Stepwise substitutions in a nanobody against a Blochmannia sulfurtransferase

The target is a sulfurtransferase, or possibly one domain of it, from an unclassified Candidatus Blochmannia.

Target sequence: MNKQTLKLITDSEGYLLNFNDWNEEIATLIANNDKILLKNPHWEIIYFVRSFYTKFNISPNIRLLVKKLALKYGPNKGNSIYLLRLFQNNEIAREIAKISGLPKPKKCL

Starting nanobody, numbered sequentially along the chain: QVQLVESGGALVQPGGSLRLSCAASGFTSDISLARWYRQAPGKEREWVAGMLYIFDRKSYEDSVKGRFTISRDDARNTVYLQMNSLKPEDTAVYYCNVTDDDQYWGQGTQVTVSS

Here is the predicted structure of the unmutated complex.
Amino acid sequence: MNKQTLKLITDSEGYLLNFNDWNEEIATLIANNDKILLKNPHWEIIYFVRSFYTKFNISPNIRLLVKKLALKYGPNKGNSIYLLRLFQNNEIAREIAKISGLPKPKKCL
Amino acid sequence: QVQLVESGGALVQPGGSLRLSCAASGFTSDISLARWYRQAPGKEREWVAGMLYIFDRKSYEDSVKGRFTISRDDARNTVYLQMNSLKPEDTAVYYCNVTDDDQYWGQGTQVTVSS
Repeated sequence: MNKQTLKLITDSEGYLLNFNDWNEEIATLIANNDKILLKNPHWEIIYFVRSFYTKFNISPNIRLLVKKLALKYGPNKGNSIYLLRLFQNNEIAREIAKISGLPKPKKCL
Repeated sequence: QVQLVESGGALVQPGGSLRLSCAASGFTSDISLARWYRQAPGKEREWVAGMLYIFDRKSYEDSVKGRFTISRDDARNTVYLQMNSLKPEDTAVYYCNVTDDDQYWGQGTQVTVSS
């Protein structure tokens, strides 16, 4: 898998076309395009949202993501400041979904 | 100082087996991800296998699934690639990549599969 092959399996906004094609290398390539080096805290969030999507068929927006992370890991990890520090993007839920191979989440209102 | 040293590359006949080693030293942070890449002559480097330490998850490129196994020995701080049922198309220089707070590459080890 390389950057040119990645373009063949993602849409024009960079979201993975097929959820089940995802692996750690795809996540790493997508994150590297956005200048993010994935480390253990990133992988914890990534596998959380992949498990959430498998169970509920929902790509969480930022409000839902923060709520569910706070319930599982407590408020120190379930907040937008923590997530922004890790994923470095104003559209935090969209960045997480893209790296995690989820479809684009709806905007939070 | 972080160092990665690959070893175990050799000339082997089709159908044969090899085990590659990637000895890691000098890490001060927990390793998160170990990966093997390969580069055949005239081709771009391609991902072969990966292992995520935190969840002990392993993943493989489709052409090597069922033939290659990534593993590790934490006591020796070493990552392995067991390669079985080798084919001529597996001929390449194999590189180890390890991530902690930064990303590191080894210098590579040559695997040649030919009659």

Every structure and binding outcome described here is a computational prediction, not a measurement.

1. The first mutant applies D30A/R35Q to the starting nanobody, our initial reference. In CDR1, D30 only grazes target N40, while R35 forms a salt bridge with target E25. Our model suggests that D30A/R35Q severely hinders recognition of the target, so the reference stays. No reliable complex emerges. Neutral glutamine cannot replace the charge pairing with E25, a plausible cause, although D30A may contribute.

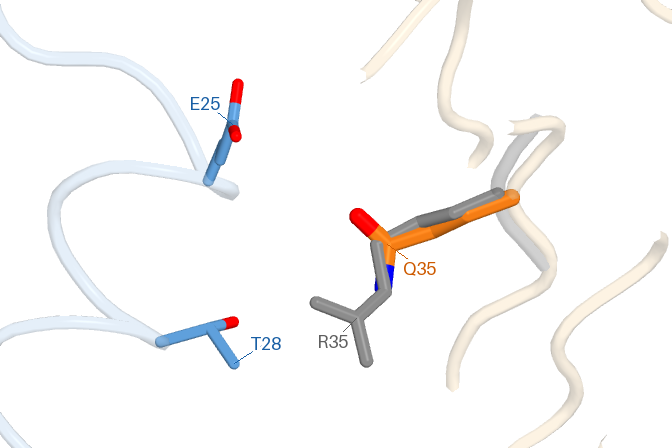
R35Q is shown near target E25 and T28, with the old side chain gray, the new one orange and target residues blue. In every panel, a dashed line is a polar contact in that particular model; the discussion ignores those that don't recur across predictions.

2. D100E/Q103E changes CDR3, where D100 lightly brushes target K39 and Q103 does the same to target L37. When you put D100E/Q103E into the binder, predicted affinity for the target rises, and this mutant becomes the reference. The glutamates remain just as peripheral as the residues they replace, so direct contacts do not explain the gain.

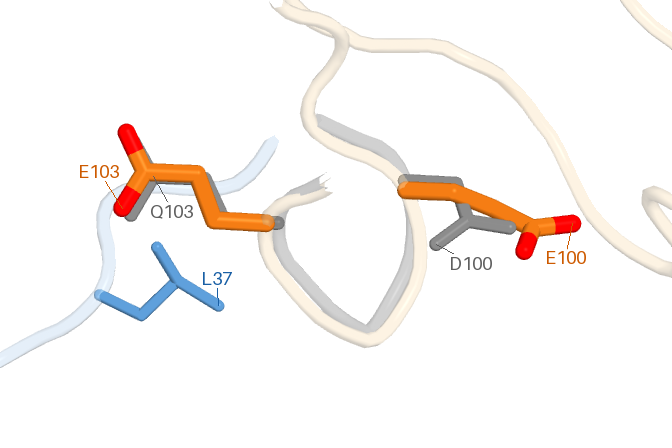
D100E/Q103E is shown with target L37.

3. R35T/D102S replaces the arginine paired with target E25 and an aspartate that scarcely reaches target L37. With R35T/D102S applied, binding is predicted to be greatly reduced, and the pair is dropped. S102 stays marginal, T35 makes no lasting contact, and binder Y37 loses its hydrogen bond to E25. Threonine is short and uncharged, so it probably both forfeits the salt bridge and leaves E25 less well placed for Y37.

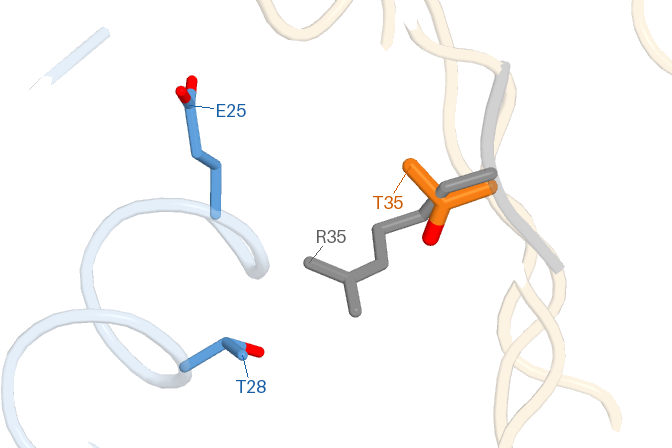
R35T is shown with target E25 and T28.

4. In S32K/D101S, the outgoing S32 rests against target K39 and N40, and D101 makes a backbone hydrogen bond with K39. Our model suggests that these substitutions strongly hinder recognition, leaving the reference unchanged. The mutant cannot be placed on the target with confidence. Adding a positive charge and removing a negative one beside a target lysine may make this patch electrostatically unfavorable.

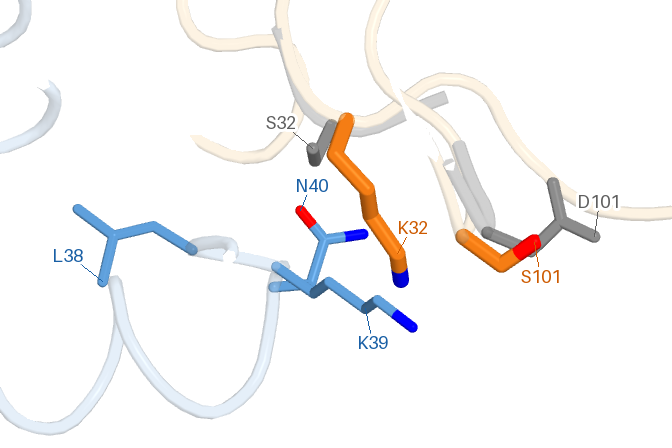
S32K/D101S is overlaid on the reference pose beside target L38, K39 and N40.

5. S32R/R57I changes the same serine beside target K39 and N40, along with R57 in CDR2. That arginine forms a salt bridge with target E24 and lies against target Y47, to which it also hydrogen-bonds. When you put S32R/R57I into the binder, computed affinity falls sharply, and neither substitution is kept. There is no dependable bound structure to inspect. Repulsion between R32 and target K39 is one possibility, but its effect cannot be separated from that of replacing R57.

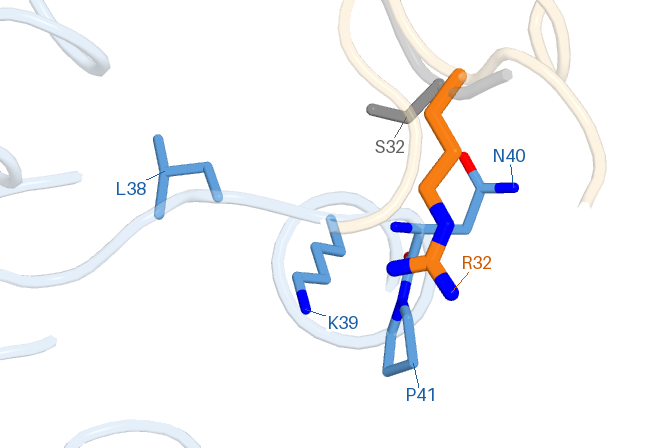
S32R is overlaid on the reference pose beside target L38, K39, N40 and P41.

6. R35M/F55S exchanges the salt-bridge partner of target E25 and a CDR2 phenylalanine that leans on target E44 and Y47. With R35M/F55S applied, modelled binding is much reduced, so the reference stands. The prediction settles on no clear binding mode. Methionine offers length without charge, and serine offers little of an aromatic ring's packing surface, so either substitution could be costly.

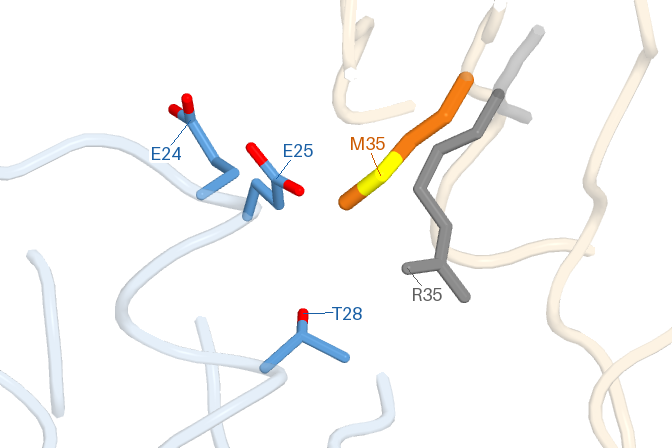
R35M is shown with target E24, E25 and T28.

7. R57K/S59D alters the binder around target E24, which forms a salt bridge with R57 and a hydrogen bond with S59. R57 also engages target Y47. Our model suggests that R57K/S59D greatly hinders recognition, and the mutant is set aside. K57 reproduces the arginine's interactions, while D59 hydrogen-bonds to target N23 but brings its negative charge close to E24. Repulsion between these carboxylates is the likelier explanation, though S59D is not tested alone.

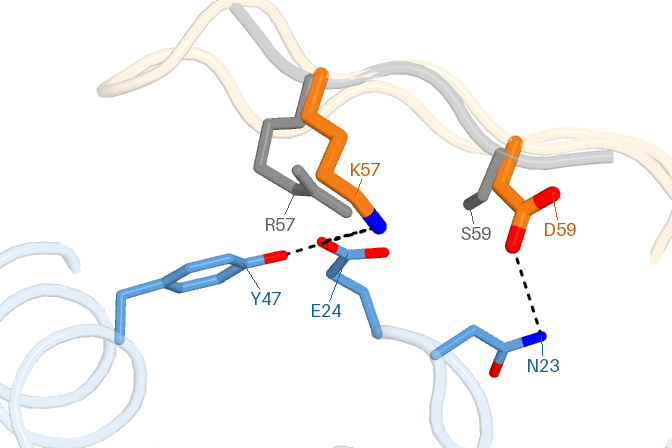
R57K/S59D is shown with target N23, E24 and Y47.

8. S32Y/R35K puts tyrosine in place of the serine next to target K39 and N40, and lysine in place of the arginine facing target E25. When you put this pair into the binder, expected affinity falls steeply, and the reference is retained. No convincing complex is predicted. The rigid ring may crowd its surroundings, or lysine may lack the reach and hydrogen-bonding geometry of arginine. Keeping a positive charge at position 35 is not sufficient in this combination.

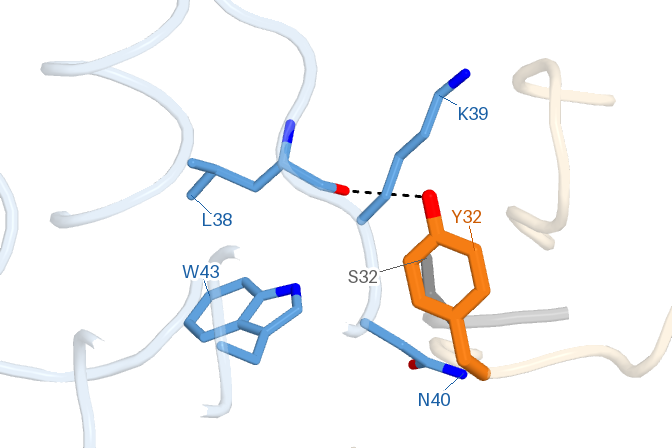
S32Y is shown with target L38, K39, N40 and W43.

9. S32Q/I54N introduces amide side chains where S32 contacts target K39 and N40 and where I54, in CDR2, sits against N40. With S32Q/I54N applied, binding is predicted to be enhanced, making this the new reference. Both positions keep their packing, while Q32 adds a hydrogen bond to the backbone of N40 and N54 also hydrogen-bonds to that residue. Elsewhere in the binder, F55 now reaches N40 and D101 gains a salt bridge with K39, although R57 loses its hydrogen bond to target Y47. Neutral amides probably suit this polar patch because they supply hydrogen bonds without repelling K39.

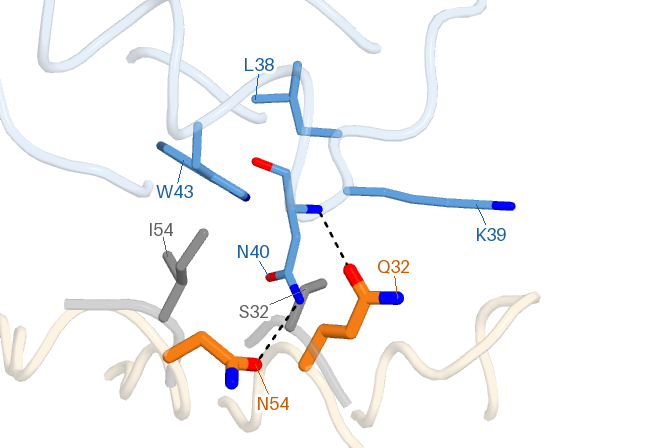
S32Q/I54N is shown with target L38, K39, N40 and W43.

10. Q32S/R57H restores serine in place of the glutamine that touches target K39 and bonds to the N40 backbone. It also replaces R57, which in this reference simply rests on target Y47. Our model suggests that Q32S/R57H hinders recognition, so it is not carried forward. H57 contacts and hydrogen-bonds to target E24, and binder L52 also meets E24. However, S32 packs without the backbone bond, binder F55 loses target N40, and binder D101 loses its salt bridge with target K39. These interactions arrive and leave with Q32, hinting that it organizes the patch.

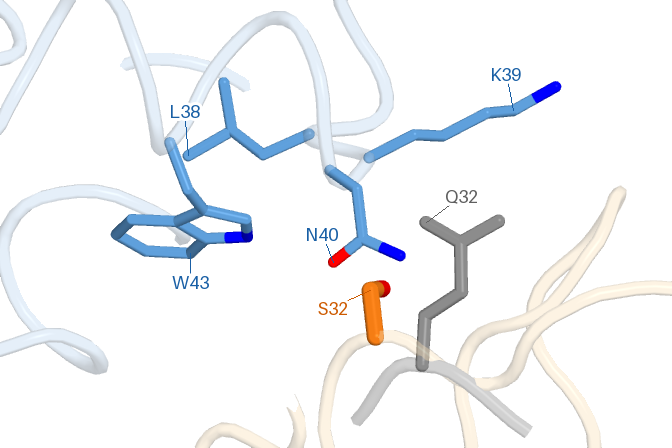
Q32S is shown with target L38, K39, N40 and W43.

11. L52F/E103L changes a CDR2 leucine nestled against target W43 and Y47, and a glutamate that only skims target L37. When you put L52F/E103L into the binder, predicted affinity falls a long way, and the reference remains. The mutant has no trustworthy placement on the target. Phenylalanine may be too bulky for the space beside those aromatic rings, though losing the charge at position 103 could also matter.

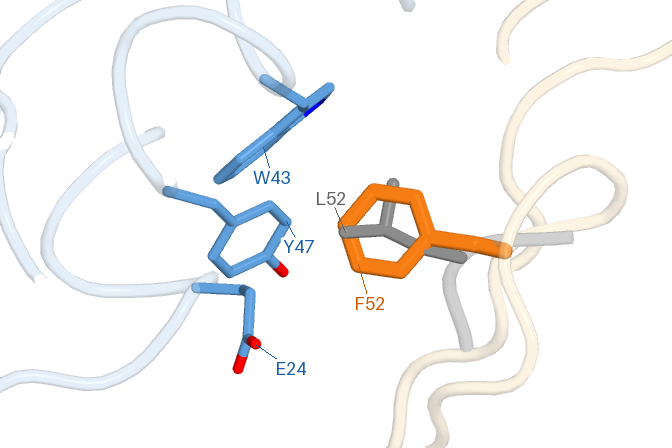
L52F is shown with target E24, W43 and Y47.

12. R35S/S59Q involves neighboring target glutamates: R35 pairs with E25, and S59 hydrogen-bonds to E24. With R35S/S59Q applied, computed binding is heavily reduced, and both substitutions are discarded. The bound arrangement is too uncertain to assign contacts. Serine cannot form the salt bridge, consistent with the other uncharged replacements of R35, and glutamine may be too long for the site occupied by S59.

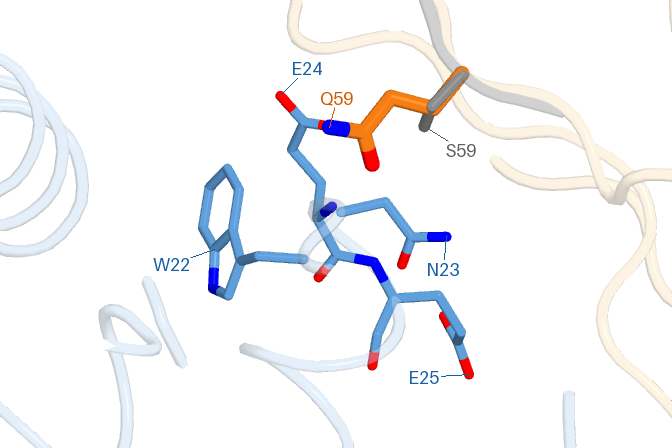
S59Q is overlaid on the reference pose beside target W22, N23, E24 and E25.

13. L33R/R57V replaces a CDR1 leucine that has no persistent target contact and the arginine lying on target Y47. Our model suggests that L33R/R57V enhances recognition, and the mutant takes over as the reference. R33 hydrogen-bonds to target T28 and the backbone of target E24 while lying against target W43, and V57 packs against E24. Binder E103 now contacts target L37, whereas binder T99 loses L37 and Q32 loses target K39. The gain plausibly comes from a long hydrogen-bond donor bringing an idle position into the interface, but valine may share the credit.

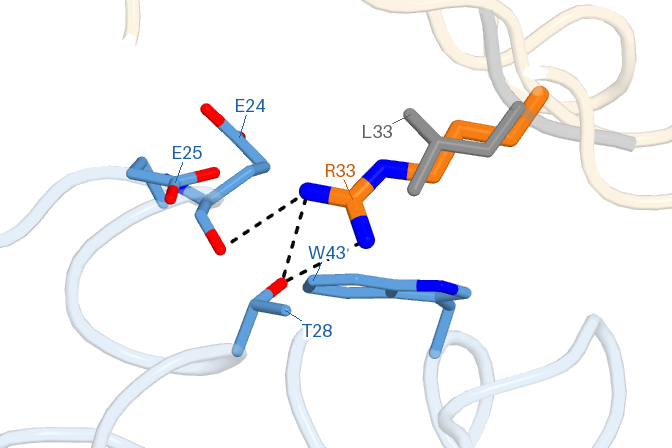
L33R is shown with target E24, E25, T28 and W43.

14. R33T/L52Q exchanges the arginine spanning target E24, T28 and W43, and the leucine against target W43 and Y47. When you put R33T/L52Q into the binder, modelled affinity drops sharply, so the reference is kept. T33 hardly reaches W43, while Q52 retains the leucine's packing partners. Binder N54 and E61 lose hydrogen bonds to target N40 and the target M1 backbone, respectively. New hydrogen bonds from binder R35 to target T28 and binder E44 to target N2, plus V57 contact with Y47, apparently do not compensate. Threonine is probably too short, and polar glutamine may suit the aromatic surface poorly.

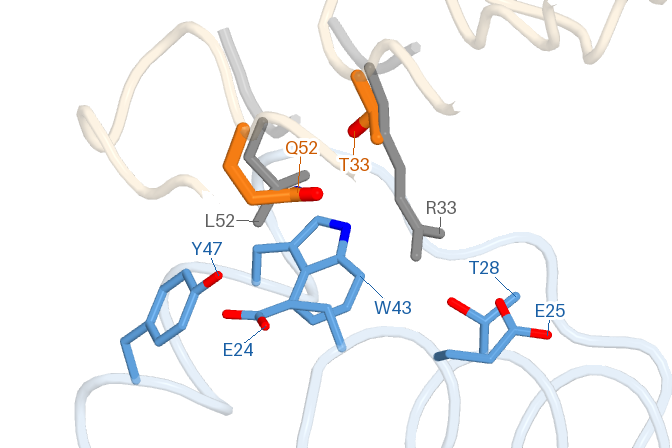
R33T/L52Q is shown with target E24, E25, T28, W43 and Y47.

15. N54R/V57T alters the asparagine that touches and hydrogen-bonds to target N40, and the valine against target E24. With N54R/V57T applied, binding is expected to be greatly reduced, and the reference does not change. No well-defined complex results. Threonine resembles valine in shape, so suspicion falls more on fitting a long, charged arginine beside N40, although added polarity at position 57 is not ruled out.

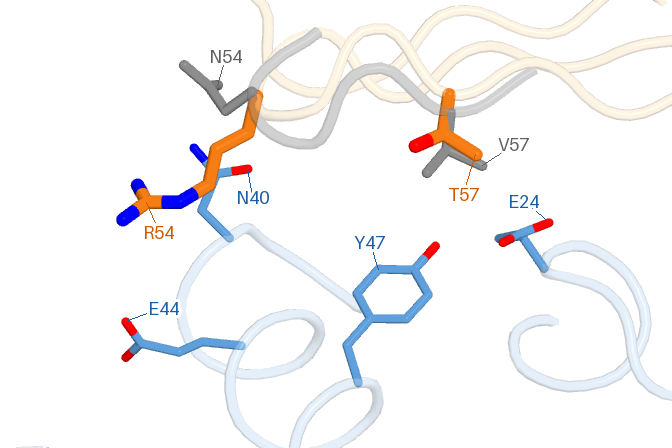
N54R/V57T is overlaid on the reference pose beside target E24, N40, E44 and Y47.

16. F55N/S59Y replaces the ring that now covers target N40, W43, E44 and Y47, and the serine bonded to target E24. Our model suggests that F55N/S59Y severely hinders recognition, and it is not adopted. The binder's position on the target is unresolved. As with F55S, a smaller polar residue probably sacrifices broad packing, while tyrosine may overfill position 59.

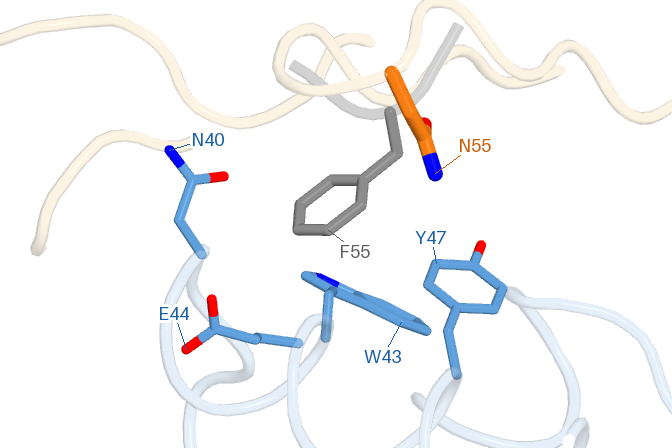
F55N is overlaid on the reference pose beside target N40, W43, E44 and Y47.

The best design overall is mutant 13, which carries S32Q/L33R/I54N/R57V/D100E/Q103E. It is predicted to bind far better than the starting nanobody, and its interface is modelled with confidence.

Final sequence: QVQLVESGGALVQPGGSLRLSCAASGFTSDIQRARWYRQAPGKEREWVAGMLYNFDVKSYEDSVKGRFTISRDDARNTVYLQMNSLKPEDTAVYYCNVTEDDEYWGQGTQVTVSS

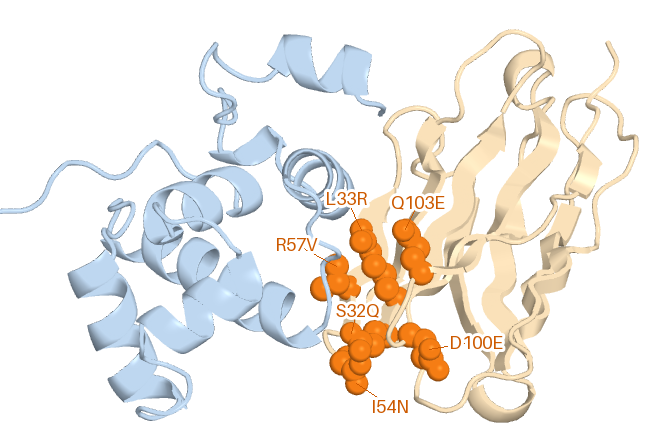
The whole final complex is shown with the target pale blue, the binder pale orange and the side chains that differ from the start as orange spheres.

At the target's acidic E24 and E25, the predictions favor arginine and hydrogen-bond donors. Binder R35 pairs with E25, supported by framework Y37 and W47, while R33 reaches the E24 backbone and target T28. A small, neutral S59 bonds to E24, and valine serves at position 57 when R33 is present. Around target K39 and N40, they favor the amides Q32 and N54 together with acidic D101. Against target W43 and Y47, they favor hydrophobic packing from leucine at binder position 52 and phenylalanine at 55. Binder E100 and E103 are favored as a pair, without a clear structural reason.

The predictions argue most consistently against replacing R35. They also disfavor mutants with a positive or aromatic residue at binder position 32, threonine at 33, phenylalanine or glutamine at 52, arginine at 54, a small polar residue at 55, or an acidic or larger residue at 59. Because every mutant changes two positions, each single-residue preference remains an inference.